How can a small helical protein grip a surface where oily side chains sit beside acidic ones? This site, on a two-component transcriptional regulator from Acetobacteraceae, offers leucines, prolines and a phenylalanine among glutamates and an aspartate. Every structure and outcome here is computed, and none comes from an experiment.

Target: MRILLVEDEFLIRLTLAEALTDAGYDVLEAESGDQALGVLEQDPSIRVLLTDIQLPGQLNGLALASKARATRPALPVIYMTGRPDTMADTTQGNLDAFIAKPYLPSQVAATVRRLTEE

Starting binder: ESEDEKKFKKYLRQFERLFNNPAYRKATEDFRRLFRIFERAFEEFGASEESREIVEEYREEYERLA

Predicted complex (target, then binder):
């Protein structure tokens, strides 16, 4: 199963990518929303978008997910955010999940498994 | 200051935030992974004696905590 991980902070991105790879996922990485959108457009096999909401450049994680869902309306998205309680009030259905800082690698892997097995 | 020193300082700041987070410290496997990844980043671009001393100090603290 292929996952796109979008995170601009190198240490966090590398830590999450290693944990997801160890869990058996095929991980593609991006450092910005614009880069991530390009990867999504080139690879239809991506099954999950895992993104920080705060990203450099023109596309934050929310905007990235909206654009990705224009062509993939059933794409599950996991948002990494400092304010997950605020996001919980915006019902996005069962395709969204939110992970609070510090983005524990084990919690992220478990969340990905839950969304892709349900 | 060199490009490697700039990269190390950026990674050190990221590392310190997570290393000092109580939730990370309680998650034993996540904490071990964090420290291993930090050490690997040092090996890729940390060459100064100052950066070596910093990493060694964190290694000693990690061993005390782990």
């Amino acid at each position: 199963m292929r996952i796109l991980l979008v995170e601009d902070e190198f240490l966090i991105r590398l830590t999450l990518a290693e944990a997801l790879t160890d869990a058996g996922y095929d991980v593609l990485e991006a450092e910005s929303g614009d880069q991530a959108l390009g990867v999504l457009e080139q690879d239809p096999s991506i099954r999950v978008l895992l993104t920080d909401i705060q990203l450099p450049g023109q596309l934050n994680g929310l905007a990235l997910a909206s654009k990705a869902r224009a062509t993939r309306p059933a794409l599950p998205v996991i948002y990494m955010t400092g304010r997950p309680d605020t996001m919980a009030d915006t019902t996005q259905g069962n395709l969204d999940a939110f992970i609070a800082k510090p983005y524990l690698p084990s919690q992220v892997a478990a969340t990905v498994r839950r969304l892709t097995e349900e | 200051e060199s490009e490697d020193e700039k990269k190390f300082k950026k990674y050190l700041r990221q590392f310190e935030r997570l290393f000092n987070n109580p939730a990370y410290r309680k998650a034993t496997e996540d904490f071990r992974r964090l420290f291993r990844i930090f050490e690997r980043a040092f090996e890729e671009f940390g060459a100064s004696e100052e950066s070596r001393e910093i990493v060694e100090e964190y290694r000693e603290e990690y061993e005390r905590l782990a």

Each round alters the reference, the best design so far. Changed residues belong to the binder, and their contact partners to the target.

Round 1. Does p.Tyr24His + p.Arg36Trp strengthen or weaken the modelled complex? Tyr24 rests on the target's Pro102, Leu104 and Pro105; Arg36 forms a salt bridge with Glu18.

Result: It weakens it greatly. The binder shifts, His24 keeps only Leu104, and Trp36 touches Glu18 without pairing charges. Both losses probably matter.

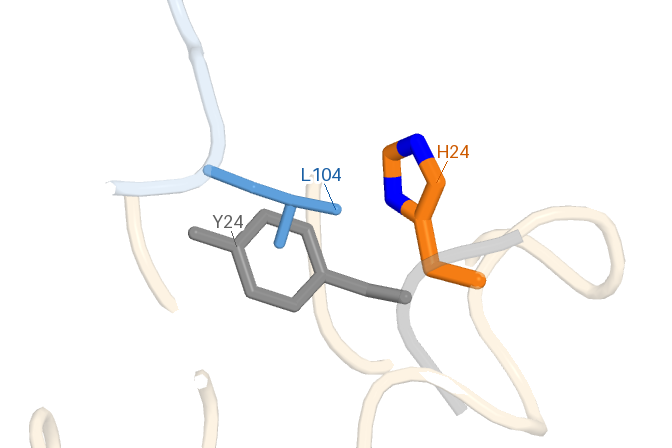
p.Tyr24His near target Leu104, with the old binder superposed on the new pose: old side chain gray, new orange, target blue. Only one of the repeated predictions is pictured each time, with dashes for its possible hydrogen bonds; the text goes by what most predictions agree on, which may be fewer bonds.

Round 2. What would you anticipate from p.Arg17Tyr + p.Asn21Leu + p.Phe38Tyr? Arg17 pairs with the target's Glu9, Asn21 touches Pro102, and Phe38 grazes Leu11.

Result: A steep predicted decline, with no dependable placement of the binder. Losing the charge pair is one possible cause.

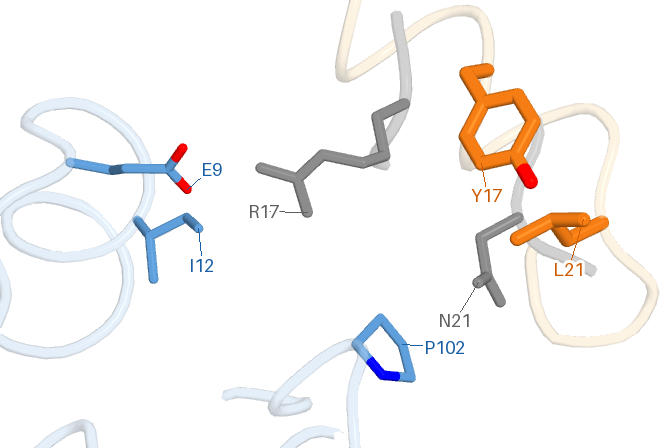
p.Arg17Tyr + p.Asn21Leu overlaid on the reference pose, near target Glu9, Ile12 and Pro102.

Round 3. Is p.Lys6Arg + p.Ile37Val an improvement or a regression? Lys6 has no lasting contact; Ile37 lies against the target's Leu14, Thr15 and Glu18.

Result: A predicted regression. Arg6 finds no partner, and the shorter Val37 no longer reaches Glu18, which may contribute.

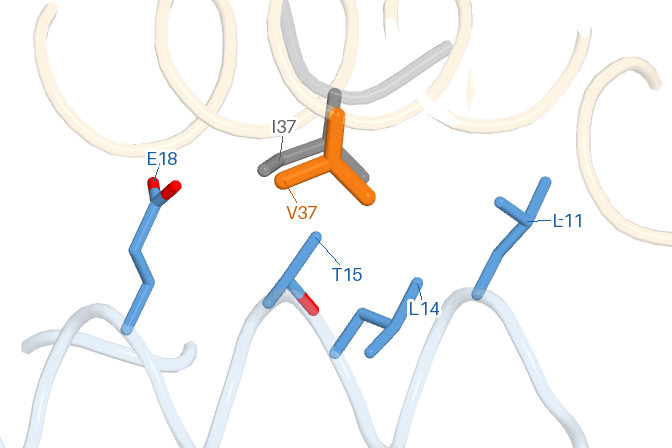
p.Ile37Val beside target Leu11, Leu14, Thr15 and Glu18.

Round 4. Could p.Asn21Thr + p.Phe38Trp be favorable? Asn21 meets the target's Pro102, while Phe38 brushes Leu11.

Result: No, it is predicted to be very unfavorable. Both contacts persist, but binder Tyr24 loses Pro102 and binder Ala27 loses Leu104. A bulkier ring or a branched loop residue may displace that stretch.

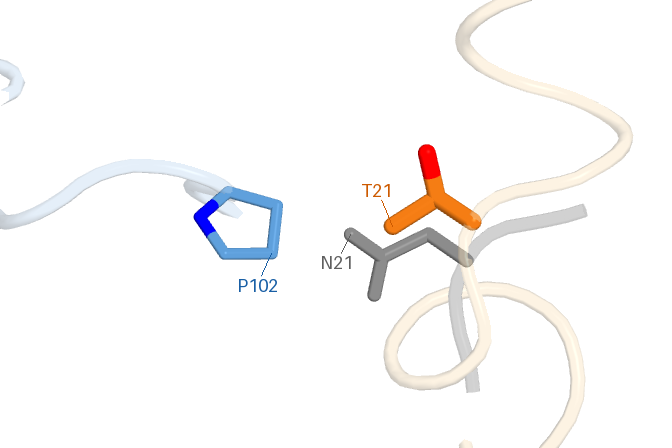
p.Asn21Thr beside target Pro102.

Round 5. Is p.Asn21Ser + p.Lys26Glu + p.Ile37Val predicted to strengthen or weaken binding? Asn21 touches the target's Pro102, Lys26 has no steady partner, and Ile37 covers Leu14, Thr15 and Glu18.

Result: Neither; predicted binding stays about the same, and the reference stands. Ser21 only skims Pro102, while Val37 trades Glu18 for Leu11. Valine therefore seems tolerable in some company.

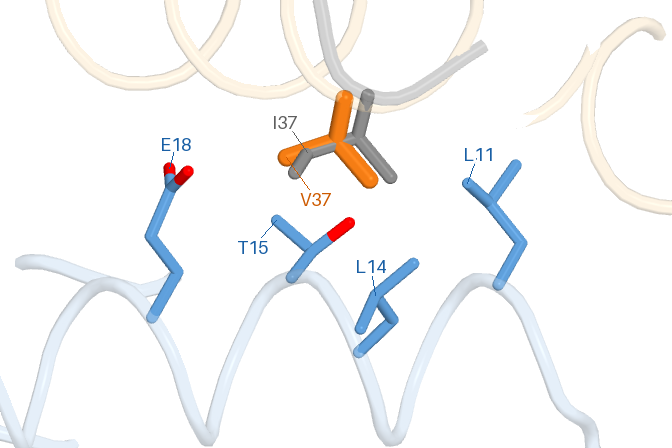
p.Ile37Val with target Leu11, Leu14, Thr15 and Glu18.

Round 6. What would you expect p.Gln14Glu + p.Phe35Trp to do? Gln14 touches the target's Glu9 and Leu11 and hydrogen-bonds to the Leu11 backbone; Phe35 has no regular partner.

Result: Strengthen predicted binding, so both changes enter the reference. Glu14 hydrogen-bonds to the backbones of both Phe10 and Leu11, while Trp35 stays off the target. Carboxylates suit the free backbone NH groups at a helix's start, which may outweigh repulsion from nearby Glu9.

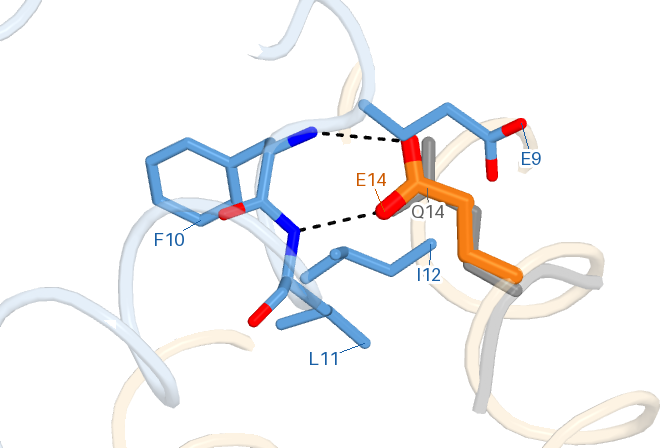
p.Gln14Glu beside target Glu9, Phe10, Leu11 and Ile12.

Round 7. Does p.Tyr24Phe + p.Ala41Leu tighten or loosen the modelled complex? Tyr24 covers the target's Pro102, Leu104 and Pro105; Ala41 scarcely reaches Phe10 and Leu11.

Result: It tightens it, and both changes are kept. Phe24 adds Ile12, and Leu41 settles against Phe10 and Leu14. Binder Phe15 and Leu34 gain Leu11, and binder Leu18 gains Ile12. Despite minor losses elsewhere, the oily surface appears better covered.

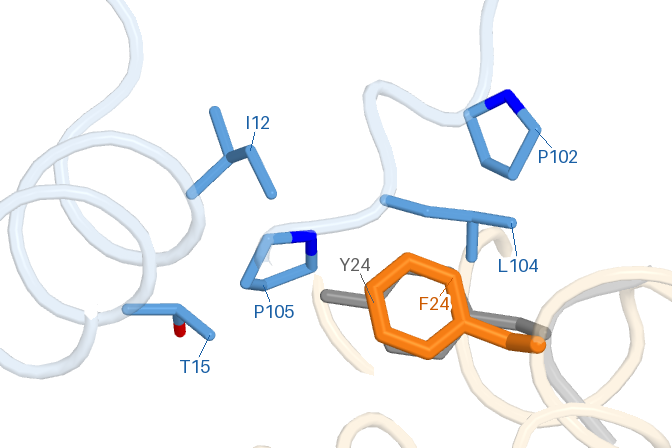
p.Tyr24Phe among target Ile12, Pro102, Leu104 and Pro105.

Round 8. What outcome do you anticipate for p.Leu34Lys + p.Ile37Arg + p.Leu41Asn? Together, the old residues cover the target's Phe10, Leu11, Leu14, Thr15 and Glu18.

Result: A large predicted decline, leaving the binder's position uncertain. Burying charged and polar groups against a mostly oily patch is probably costly.

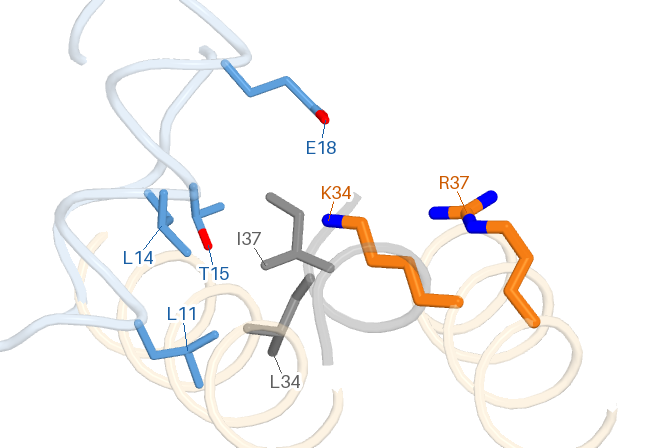
p.Leu34Lys + p.Ile37Arg overlaid on the reference pose, near target Leu11, Leu14, Thr15 and Glu18.

Round 9. Does p.Arg33Lys + p.Leu34Ala + p.Ile37Met improve on the reference or fall behind? Arg33 bridges the target's Glu18 and Asp22, Leu34 touches Leu11, and Ile37 spans Leu11, Leu14, Thr15 and Glu18.

Result: It falls far behind in the prediction. Lys33 pairs only with Asp22, Ala34 hardly reaches the target, and Met37 retains just Leu14. Charge pairing and packing both thin out, probably explaining the drop.

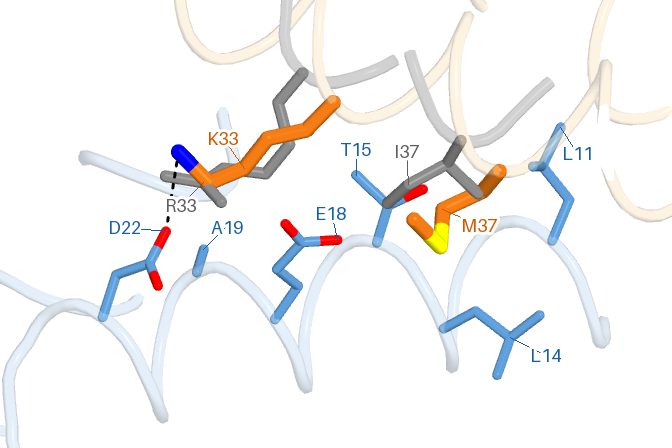
p.Arg33Lys + p.Ile37Met near target Leu14, Glu18 and Asp22.

Round 10. Would p.Phe31Leu + p.Glu43Arg + p.Ala66Val favor binding? None of these positions touches the target consistently.

Result: Yes, it is predicted to be favorable, and all three join the reference. They still make no contact, but binder Ala23 gains Leu104 and binder Arg33 gains Pro105. Any effect seems indirect, and the contacts do not reveal which change matters.

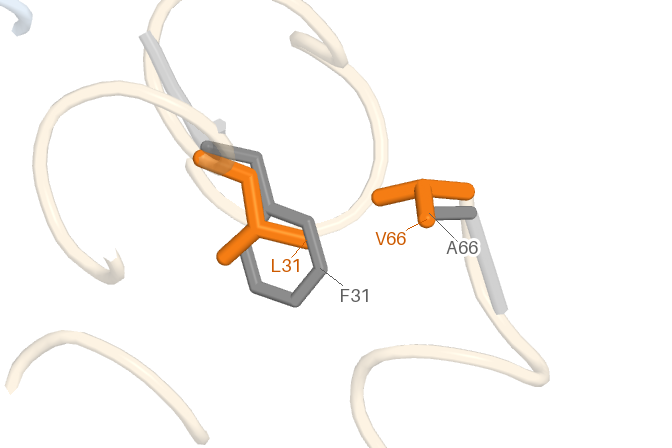
p.Phe31Leu + p.Ala66Val, with no target residue near enough to draw.

Round 11. Is p.Glu1Pro + p.Leu18Pro predicted to strengthen or weaken binding? Glu1 has no steady partner; Leu18 rests on the target's Ile12.

Result: Predicted to weaken it sharply, with no reliable pose. Proline lacks a backbone NH and probably disturbs the first helix at position 18.

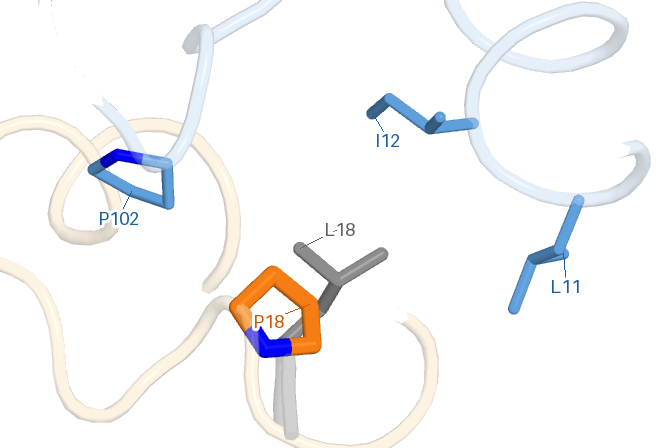
p.Leu18Pro overlaid on the reference pose, near target Leu11, Ile12 and Pro102.

Round 12. What, if anything, should p.Leu18Pro + p.Ile37Val do? Leu18 contacts the target's Ile12; Ile37 contacts Leu11, Leu14, Thr15 and Glu18.

Result: Weaken predicted binding greatly. Val37 keeps its partners, but Pro18 loses Ile12, and binder Asn21 and Ala23 leave Pro102. The proline is again the likelier cause.

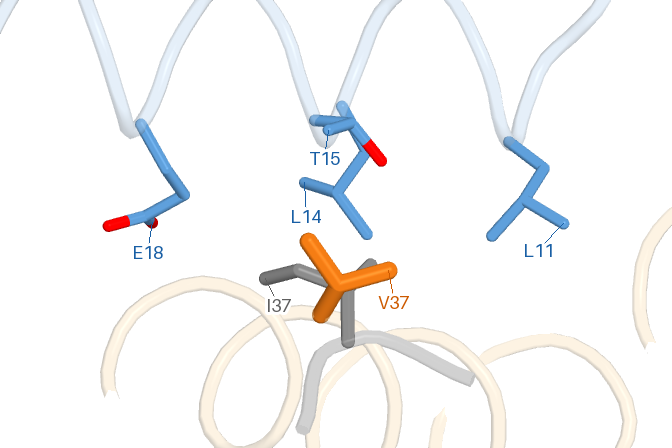
p.Ile37Val facing target Leu11, Leu14, Thr15 and Glu18.

Round 13. Does p.Tyr11Met + p.Ala23His strengthen or weaken the modelled complex? Tyr11 leans on the target's Phe10, and Ala23 on Pro102 and Leu104.

Result: It weakens it markedly. Neither replacement holds a contact, and binder Arg33 loses its Glu18 salt bridge. Methionine may miss the ring packing, and histidine may be too large.

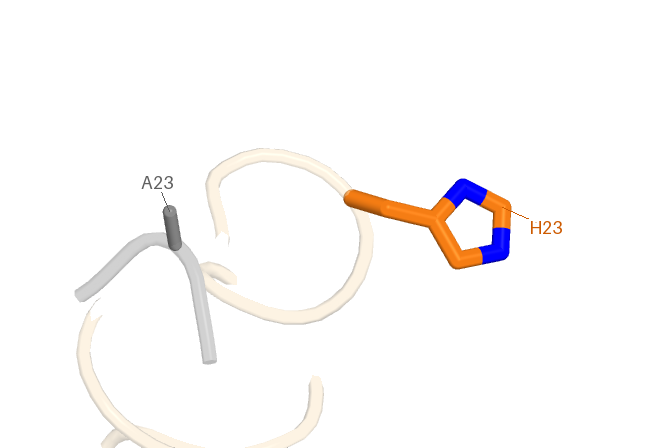
p.Ala23His, with the old binder superposed on the new pose and no target residue within drawing range.

Round 14. What would you anticipate from p.Glu14Ile + p.Asp30Asn? Glu14 hydrogen-bonds to the target's Phe10 and Leu11 backbones; Asp30 to the backbone and side chain of Ser106.

Result: A severe predicted decline, with no trustworthy pose. Isoleucine's side chain cannot hydrogen-bond and asparagine lacks the charge, so both anchors may suffer.

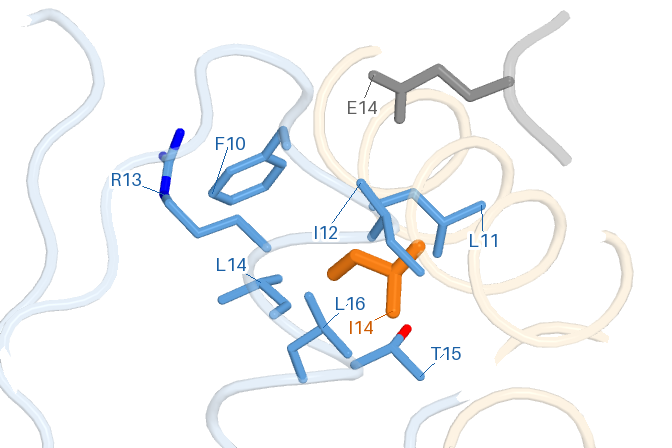
p.Glu14Ile overlaid on the reference pose, near target Phe10, Leu11 and Ile12.

Round 15. Is p.Glu14Tyr + p.Arg33Asn a step forward or back? Glu14 engages the target's Phe10 and Leu11 backbones; Arg33 pairs with Glu18 and Asp22.

Result: A long step back in the prediction, with placement unresolved. Tyrosine probably fits the backbone site poorly, and short, neutral asparagine cannot form salt bridges.

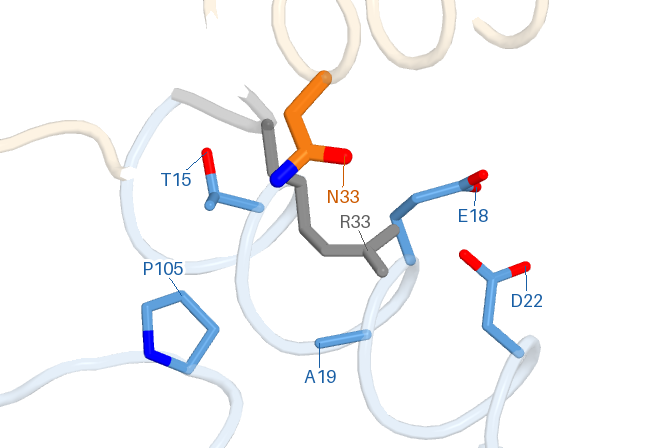
p.Arg33Asn near target Thr15, Glu18, Asp22 and Pro105.

Round 16. Might p.Phe15Met + p.Asp30Thr + p.Ile37Lys be favorable? Phe15 touches the target's Leu11, Asp30 hydrogen-bonds to Ser106, and Ile37 spans Leu11, Leu14, Thr15 and Glu18.

Result: No, it is predicted to be strongly unfavorable, and no convincing pose emerges. Removing the carboxylate or placing charge against the leucines could each contribute.

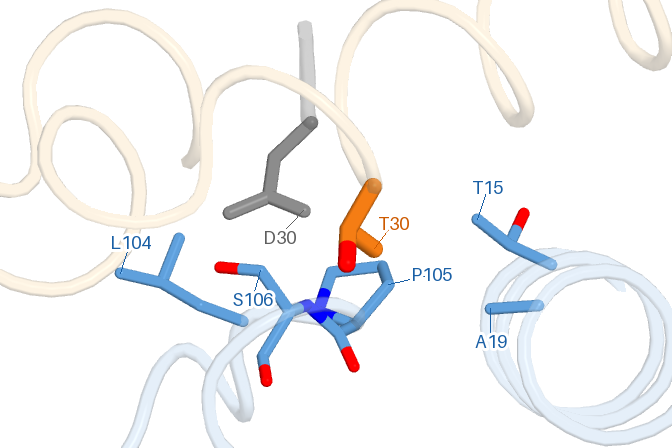
p.Asp30Thr overlaid on the reference pose, near target Leu104, Pro105 and Ser106.

Round 17. Is p.Lys6Arg + p.Ala23Pro + p.Arg36Ser predicted to strengthen or weaken binding? Lys6 has no lasting contact, Ala23 meets the target's Pro102 and Leu104, and Arg36 pairs with Glu18.

Result: Predicted to weaken it greatly, leaving the pose in doubt. Serine cannot keep the salt bridge, and proline may distort the second helix.

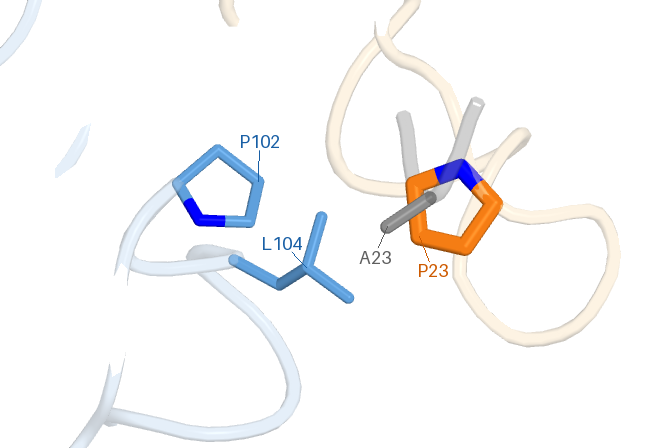
p.Ala23Pro overlaid on the reference pose, near target Pro102 and Leu104.

The best design comes from round 10 and carries p.Gln14Glu + p.Tyr24Phe + p.Phe31Leu + p.Phe35Trp + p.Ala41Leu + p.Glu43Arg + p.Ala66Val. Its interface is modelled with confidence, and its predicted binding is far better than the starting binder's.

Final binder: ESEDEKKFKKYLREFERLFNNPAFRKATEDLRRLWRIFERLFREFGASEESREIVEEYREEYERLV

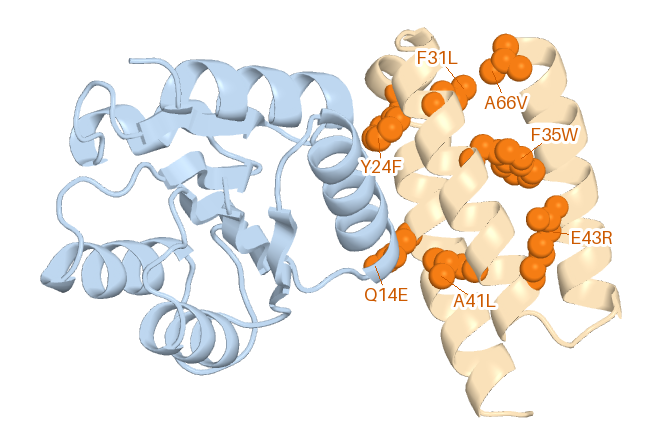
The final complex, target pale blue and binder pale orange, with side chains that differ from the start as orange spheres.

The predictions favor a hydrophobic center held by polar anchors, although changes came in groups and individual roles remain inferences. Binder Tyr11, Phe15, Leu18, Leu34, Ile37, Phe38 and Leu41 cover the target's Phe10, Leu11, Ile12 and Leu14. A small residue at binder position 23 and phenylalanine at 24 suit the target's Pro102 and Leu104.

Carboxylates are favored at binder position 14, for the target's Phe10 and Leu11 backbones, and at 30, for its Ser106. Arginines at binder positions 17, 33 and 36 answer the target's Glu9, Glu18 and Asp22. The predictions argue against removing these anchors, putting charged or polar groups at binder positions 34, 37 and 41, or introducing proline at 18 or 23.